Shaping a nanobody against a Streptomyces amidohydrolase-related domain-containing protein

How does a binder cover a surface where greasy side chains, charged groups and exposed backbone lie side by side? Our target, an amidohydrolase-related domain-containing protein from Streptomyces, poses this problem across its strands and loops. Burying nonpolar surface is generally favorable, but polar groups taken out of water need new partners.

The target sequence, possibly one domain of the protein: MPNTTRVLLSGGPDWISIPAVWEVRSLEMDPKVKILCGNAYEHFEFSGSYSMHNGHRLPVYHWCRRTYVAE

The starting nanobody (VHH), of 118 residues: QVQLVQSGGGLVQAGGSLRLSCAASVRNVIINLMGWYRQAPGKQRELVADIFSDGDTNYADSGKGRFTISRDNAKNTVYLQMNRLKPEDTAVYYCHAAFFDDEPFLAWGQGTQVTVSS

The two are predicted to dock like this:
């Protein structure tokens, strides 16, 4: 994806091993993200807030819930 | 389903070096983010290093200055050069790959043991 936006993923259970810095196409296209990891989706939503990360102001997405794929 | 195949690892004496490799089984796709986490017994999995497709890197403090991450986008392969290894680097190292498009997902490799003896 030649033009993407870096965001901060926040929240969720301690055992979630998802990189804190993530990319979306844009805040407009991806206000909610559903990341497949193993047999589950981890759901994040843009919070409307921004936070500083390594000197950059990044949009913050908060973890909402986990849902599972059928086996 | 993306499969990540790890190679490298093993037993090494303190002060030694190892090079880890991880290749993704995808065709005609560039993976947005690749890297490694590690997990020692009784500890949570922690970031070691990752690298974006544009070459931007992120290193954990524990390996900074000793570890170097690099990638070959054409082969969807990521490499971790680990120098001046210490016993505290002993862990299972897991590679990961992340796709950030409209159906984003995270894949993990099988893990490889790195053991650093004193």

Numbering runs sequentially along each chain and follows no antibody scheme. All structures and binding effects here are predictions, and experiments might show otherwise. Mutations are always in the binder, and each variant is compared with its parent, the best design so far.

1. Problem: Asp54 in CDR2 forms a salt bridge with target Arg6. Does asparagine in its place disrupt association? Solution: No, predicted association is essentially unaffected, and the parent stays. Asn54 hydrogen-bonds to the same arginine, and binder Gln44 gains contact with target Asp14. A neutral polar partner seems adequate here.

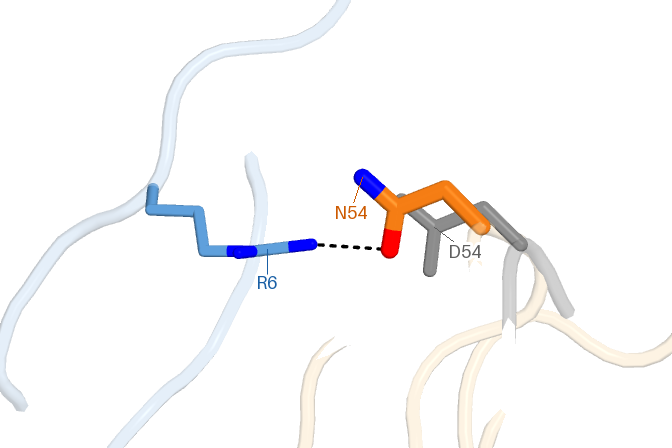
Asparagine in place of Asp54 beside target Arg6, with the old side chain gray, the new one orange and target residues blue. Here and below, any dashes link polar atoms that lie close in one sampled model; the text follows the consensus of the predictions, so the two can differ.

2. Problem: In CDR3, Phe100 lies against target Trp22 and Glu23. Leu106 touches target Ile18, Pro19 and Cys37, and shares a backbone hydrogen bond with target Leu36. Is the binder improved by aspartate in place of Phe100 and isoleucine in place of Leu106? Solution: It appears not; predicted binding worsens greatly. No reliable bound arrangement emerges. Losing aromatic packing may be costly, but either mutation could be responsible.

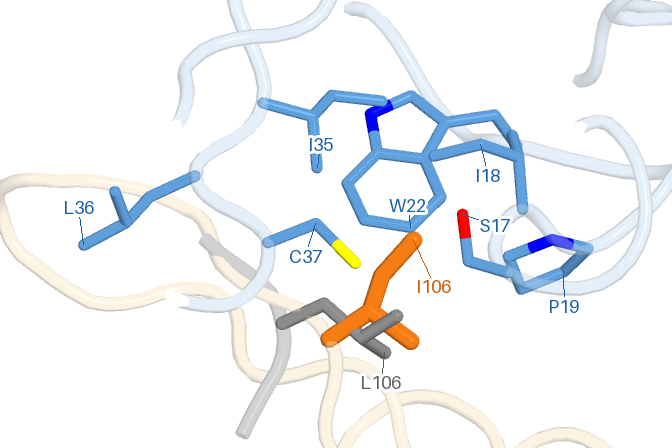
Isoleucine in place of Leu106, with target Ile18, Pro19, Leu36 and Cys37.

3. Problem: Asn32 in CDR1 only grazes target Glu23. Label the variant with tyrosine in its place as gain, loss or neutral for binding. Solution: A predicted loss. The binder's placement becomes uncertain, so contacts cannot explain the result, though the ring may be too bulky.

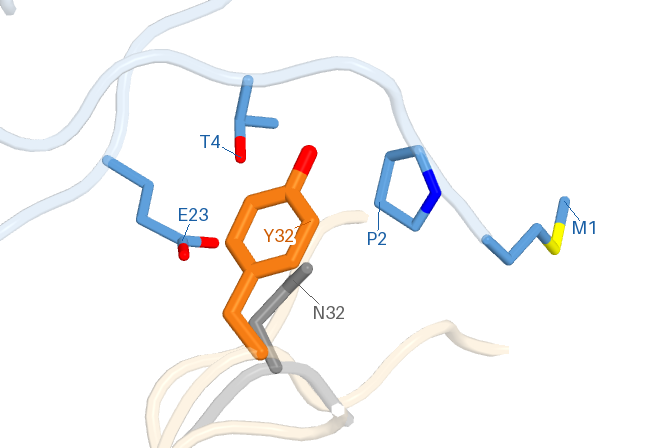
Tyrosine in place of Asn32, with target Met1, Pro2, Thr4 and Glu23.

4. Problem: In CDR3, Phe100 covers target Trp22 and Glu23, and Phe105 rests on target Leu36. Identify the impact of lysine in place of Phe100 and asparagine in place of Phe105. Solution: Computed binding strength decreases sharply. There is no dependable model of the complex. Trading both rings for polar groups plausibly removes hydrophobic burial, but the two effects cannot be separated.

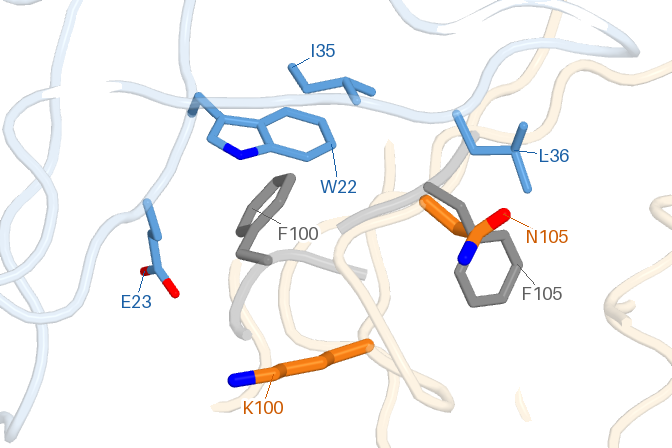
Lysine in place of Phe100 and asparagine in place of Phe105, with target Trp22, Glu23, Ile35 and Leu36.

5. Problem: Leu33 in CDR1 sits against target Pro19, while Asp54 pairs with target Arg6. How is binding affected by isoleucine in place of Leu33 and tryptophan in place of Asp54? Solution: Very negatively, in the prediction. The new contacts are unresolved. Branching near the backbone at 33, a large ring at 54, or both may spoil the fit.

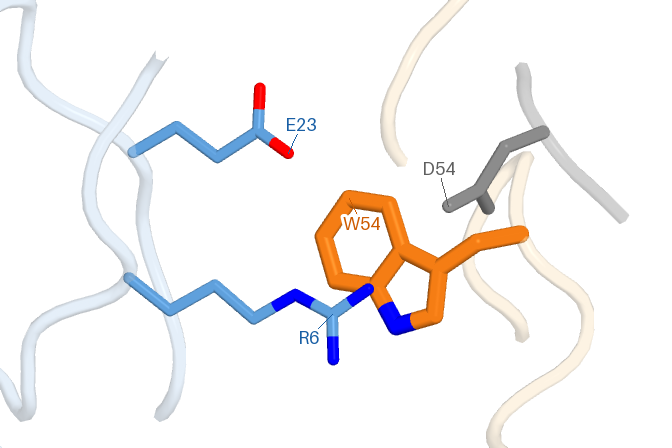
Tryptophan in place of Asp54, with target Arg6 and Glu23.

6. Problem: Asp102 in CDR3 just brushes target Arg25. Is glycine in its place expected to enhance or reduce affinity? Solution: It is expected to reduce it greatly. The binder finds no convincing position, which so slight a contact hardly explains. Glycine may loosen the loop, or the lost charge may matter at a distance.

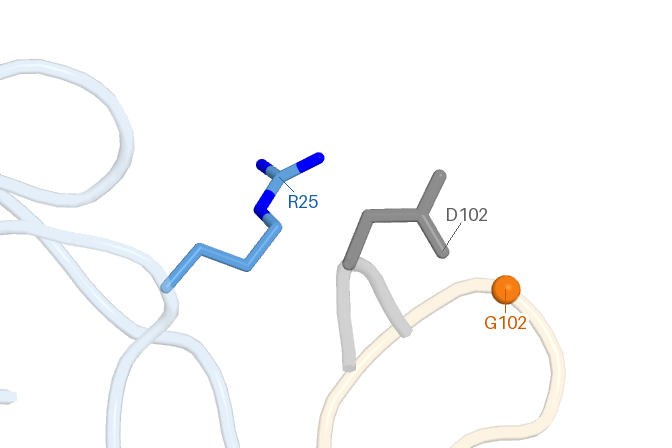
Glycine in place of Asp102, overlaid on the parent's pose near target Arg25.

7. Problem: Glu103 in CDR3 makes no lasting contact with the target. Does valine in its place disrupt association? Solution: No, modelled association is about the same, and the parent is retained. Val103 lightly touches target Lys34 and Tyr41, and binder Asn58 gains a hydrogen bond to target His53. Position 103 is probably peripheral.

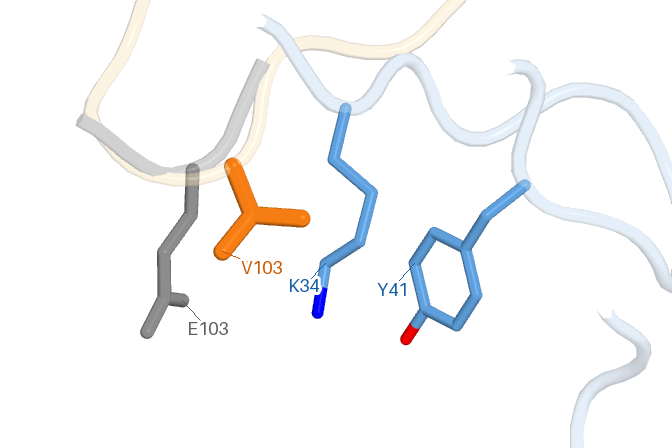
Valine in place of Glu103, with target Lys34 and Tyr41.

8. Problem: Return to Leu33 and its contact with target Pro19. Is the binder improved by phenylalanine in place of this leucine? Solution: It appears not; computed binding is far worse. No trustworthy pose results. Both residues are hydrophobic, so the likely difficulty is the ring's size or rigidity.

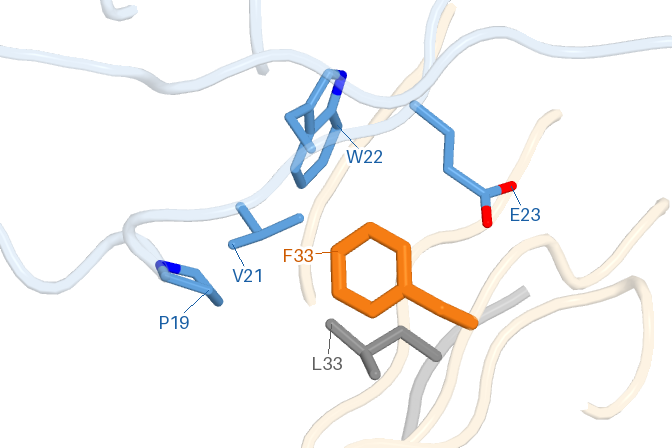
Phenylalanine in place of Leu33, with target Pro19, Val21, Trp22 and Glu23.

9. Problem: Now put tyrosine in place of Leu33, the neighbor of target Pro19. Is that a gain, a loss or neutral? Solution: A loss in predicted binding. The bound geometry is again uncertain. With or without a hydroxyl, an aromatic ring seems ill suited to this space.

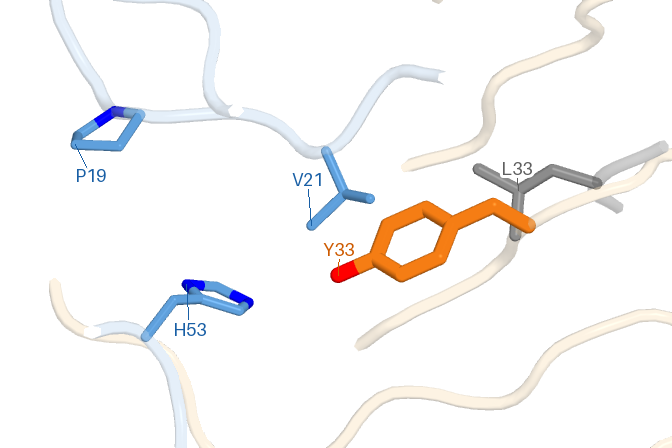
Tyrosine in place of Leu33, with target Pro19, Val21 and His53.

10. Problem: Identify the impact of valine in place of Leu33, which shortens the side chain facing target Pro19. Solution: Predicted binding strength decreases. The contacts cannot be read with confidence, but valine may fall short of the target. Since larger residues also lose, leucine's particular size and shape probably matter.

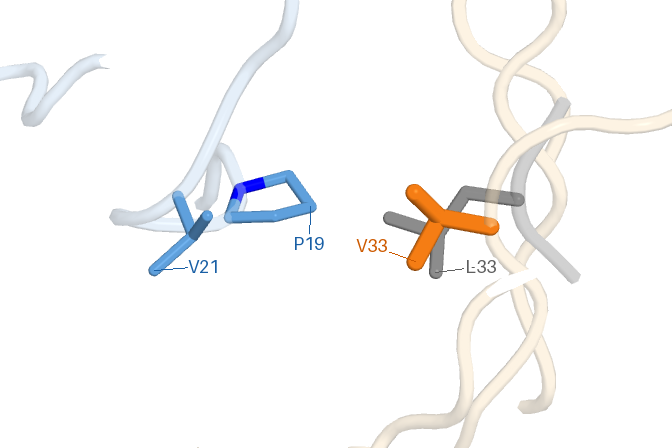
Valine in place of Leu33, with target Pro19 and Val21.

11. Problem: How is binding affected by phenylalanine in place of Asp54, the salt-bridge partner of target Arg6? Solution: Negatively, and by a large predicted margin. No settled complex appears. Because asparagine is tolerated, added bulk or lost hydrogen bonding is a likelier cause than lost charge alone.

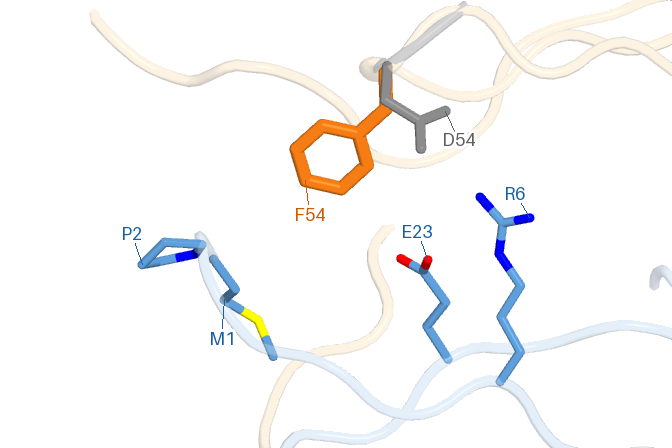
Phenylalanine in place of Asp54, overlaid on the parent's pose with target Met1, Pro2, Arg6 and Glu23.

12. Problem: Asp101 in CDR3 scarcely reaches target Met1. Is tyrosine in its place expected to enhance or reduce affinity? Solution: It is expected to enhance it, and this variant becomes the parent. Tyr101 packs against target Thr4, Glu23, Val24 and Arg25 and hydrogen-bonds to that glutamate, which binder Phe52 no longer touches. The ring probably helps by covering unused surface, and removing a negative charge near the glutamate may contribute.

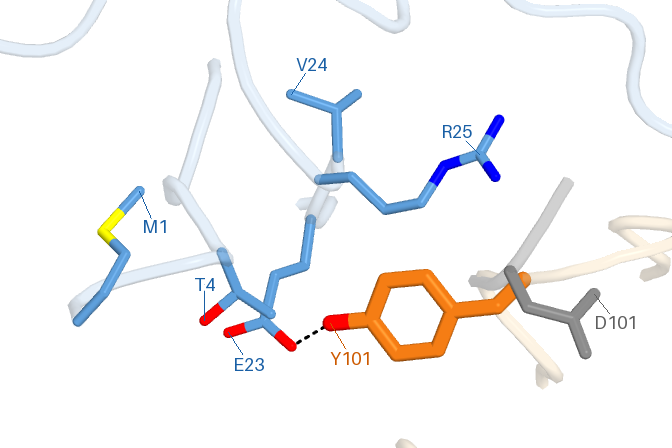
Tyrosine in place of Asp101, with target Met1, Thr4, Glu23, Val24 and Arg25.

13. Problem: Phe52 in CDR2 now contacts target Arg6 and Val21, while Phe100 still meets target Trp22 and Glu23. Do alanine in place of Phe52 and arginine in place of Phe100 disrupt association? Solution: Yes, predicted association is severely disrupted. The binder cannot be placed reliably. Lost aromatic packing is a reasonable explanation, although each mutation's share is unknown.

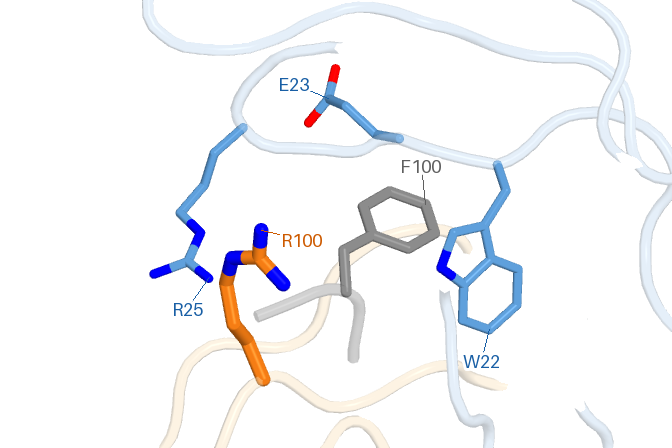
Arginine in place of Phe100, overlaid on the parent's pose with target Trp22, Glu23 and Arg25.

14. Problem: Phe100 and Tyr101 together cover target Thr4 and the stretch from Trp22 to Arg25. Is the binder improved by isoleucine in place of Phe100 and lysine in place of Tyr101? Solution: It appears not; modelled binding worsens greatly. Ile100 keeps contact with target Trp22 and Glu23, but Lys101 finds no steady partner. Binder Phe52 regains target Glu23, and binder Asp56 stops packing against target Arg6. The contacts point toward the missing tyrosine, without clearing isoleucine.

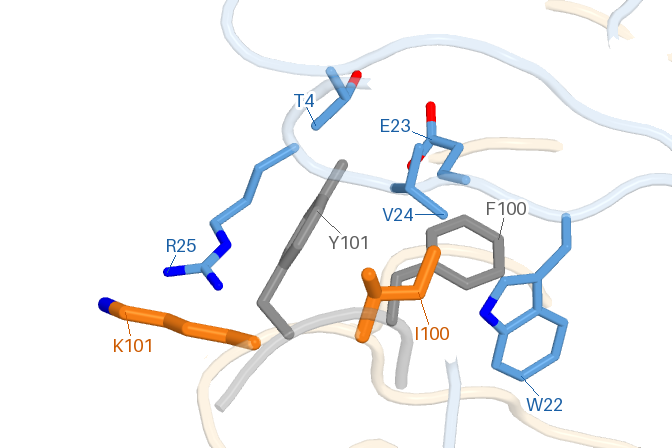
Isoleucine in place of Phe100 and lysine in place of Tyr101, with target Thr4 and Trp22 through Arg25.

15. Problem: Ile30 in CDR1 has no consistent target contact, and Phe105 leans on target Leu36. Label the variant with threonine in place of Ile30 and glutamine in place of Phe105 as gain, loss or neutral. Solution: A computed loss. Gln105 still meets target Leu36, binder Phe52 regains target Glu23, and binder Glu103 packs and hydrogen-bonds with target Tyr41. However, binder Phe100 loses target Trp22 and Glu23, and binder Tyr101 loses target Thr4. Either mutation may shift CDR3 away from its better contacts.

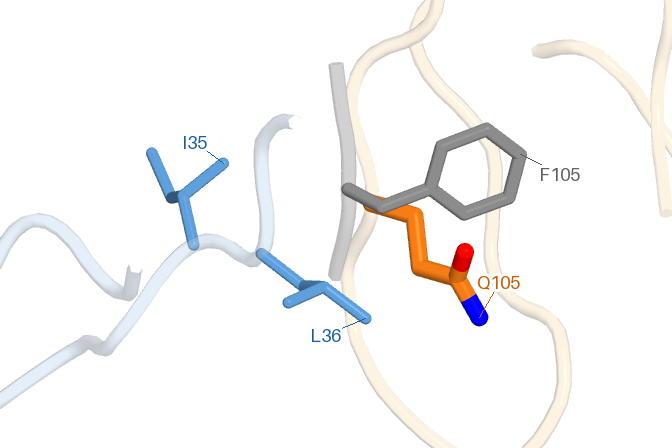
Glutamine in place of Phe105, with target Ile35 and Leu36.

16. Problem: Ala98 in CDR3 sets its methyl group against target Trp22. Identify the impact of isoleucine in its place. Solution: Predicted binding strength falls steeply. No credible pose remains. Alanine already reaches the tryptophan, so a larger, branched group probably crowds it.

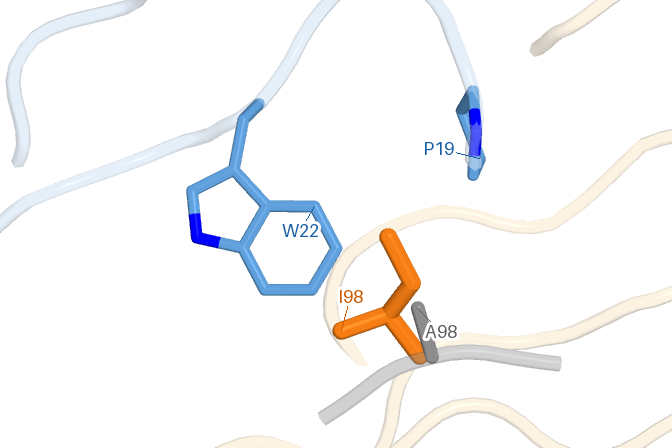
Isoleucine in place of Ala98, with target Pro19 and Trp22.

17. Problem: Tyr101 spans target Thr4, Glu23, Val24 and Arg25. How is binding affected by histidine in its place? Solution: Negatively, according to the model. His101 keeps the hydrogen bond to target Glu23 and packs against that residue and Val24, but loses the other two. Binder Phe52 also loses target Val21. Tyrosine's broader reach seems to matter beyond the hydrogen bond.

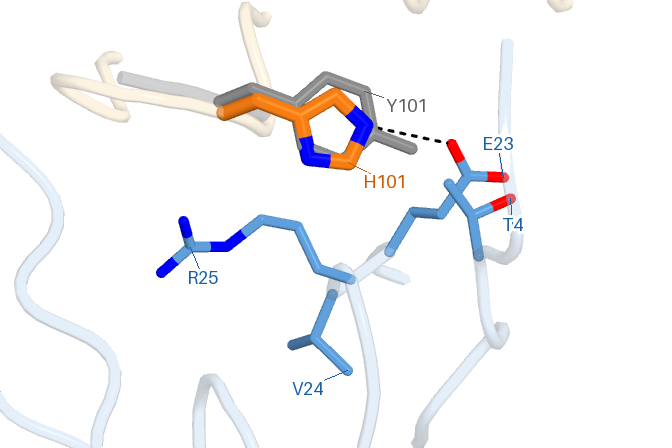
Histidine in place of Tyr101, with target Thr4, Glu23, Val24 and Arg25.

18. Problem: Phe105 contacts target Leu36, while Leu106 bonds to that residue's backbone and touches target Ile18, Pro19 and Cys37. Are tryptophan in place of Phe105 and methionine in place of Leu106 expected to enhance or reduce affinity? Solution: They are expected to enhance it, and both join Tyr101 in the new parent. Trp105 stays on target Leu36. Met106 keeps the backbone bond and now lies among target Trp15, Trp22, Ile35 and Cys37. Meanwhile binder Leu33 loses target Pro19, and target Arg6 loses its salt bridge with binder Asp54 and its packing with binder Asp56. Flexible methionine may fit the hydrophobic cluster well enough to compensate, but the larger ring could also contribute.

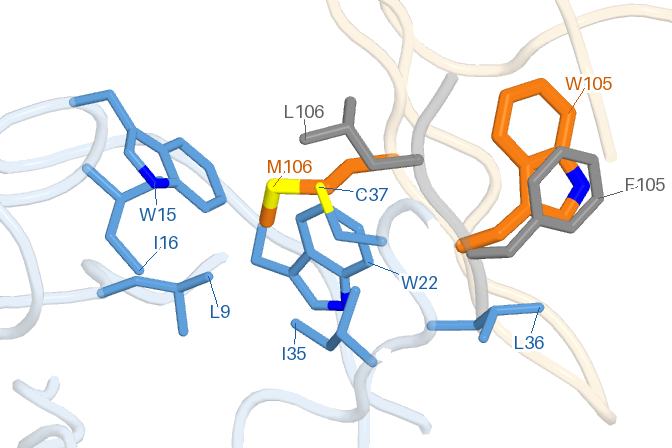
Tryptophan in place of Phe105 and methionine in place of Leu106, with target Trp15, Trp22, Ile35, Leu36 and Cys37.

19. Problem: Phe99 in CDR3 makes only glancing contact with target Trp22. Does methionine in its place disrupt association? Solution: No, predicted association is promoted, and the mutation is kept. Met99 touches the tryptophan just as lightly, so direct contact does not explain the gain. Binder Tyr101 gains packing against target Glu23 and Val24 relative to the parent, suggesting that the loop settles better.

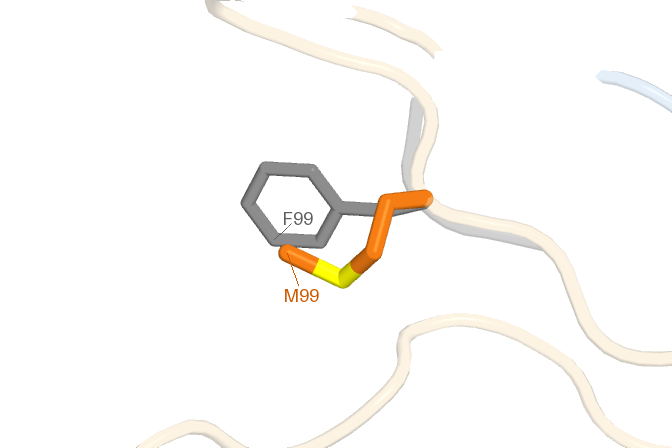
Methionine in place of Phe99, with no target residue near enough to draw.

This last variant is the best overall, carrying Met99, Tyr101, Trp105 and Met106. It is predicted to bind far better than the starting design, with moderate confidence in the modelled interface.

Its sequence: QVQLVQSGGGLVQAGGSLRLSCAASVRNVIINLMGWYRQAPGKQRELVADIFSDGDTNYADSGKGRFTISRDNAKNTVYLQMNRLKPEDTAVYYCHAAMFYDEPWMAWGQGTQVTVSS

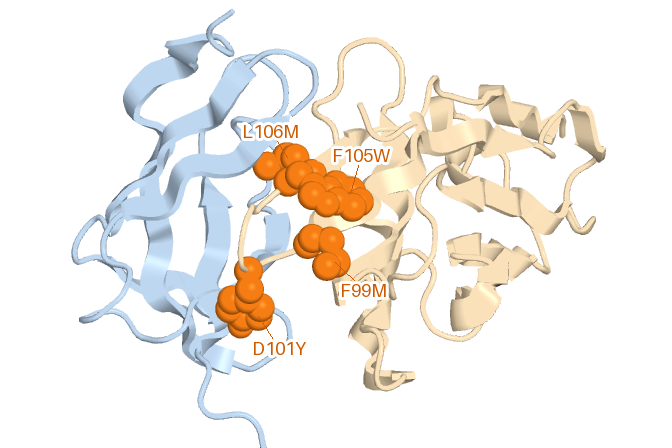
The final complex, with the target pale blue, the binder pale orange and side chains that differ from the start as orange spheres.

What, then, does this target want? The predictions favor an interface carried mainly by CDR3, with the backbones of binder Pro104 and Met106 hydrogen-bonded to the target strand at Leu36. They favor a large aromatic at 105 together with a flexible hydrophobic residue at 106, a benefit seen only as a pair. Position 101 does best with a broad ring that can hydrogen-bond to target Glu23, and methionine at 99 seems to help indirectly. Against target Trp22, they favor keeping Ala98 small and retaining Phe100, although the latter is never mutated alone.

Outside CDR3, binder Leu33 ends up against target Val21, binder Phe52 and Asp56 offer packing and a salt bridge to target Arg6, and binder Asn58 hydrogen-bonds to target Asn54. The predictions favor leucine at binder position 33 and a small polar residue at 54, and tolerate valine at 103. They argue against tyrosine at 32, aromatics or valine at 33, a bulky ring at 54, isoleucine at 98 and glycine at 102.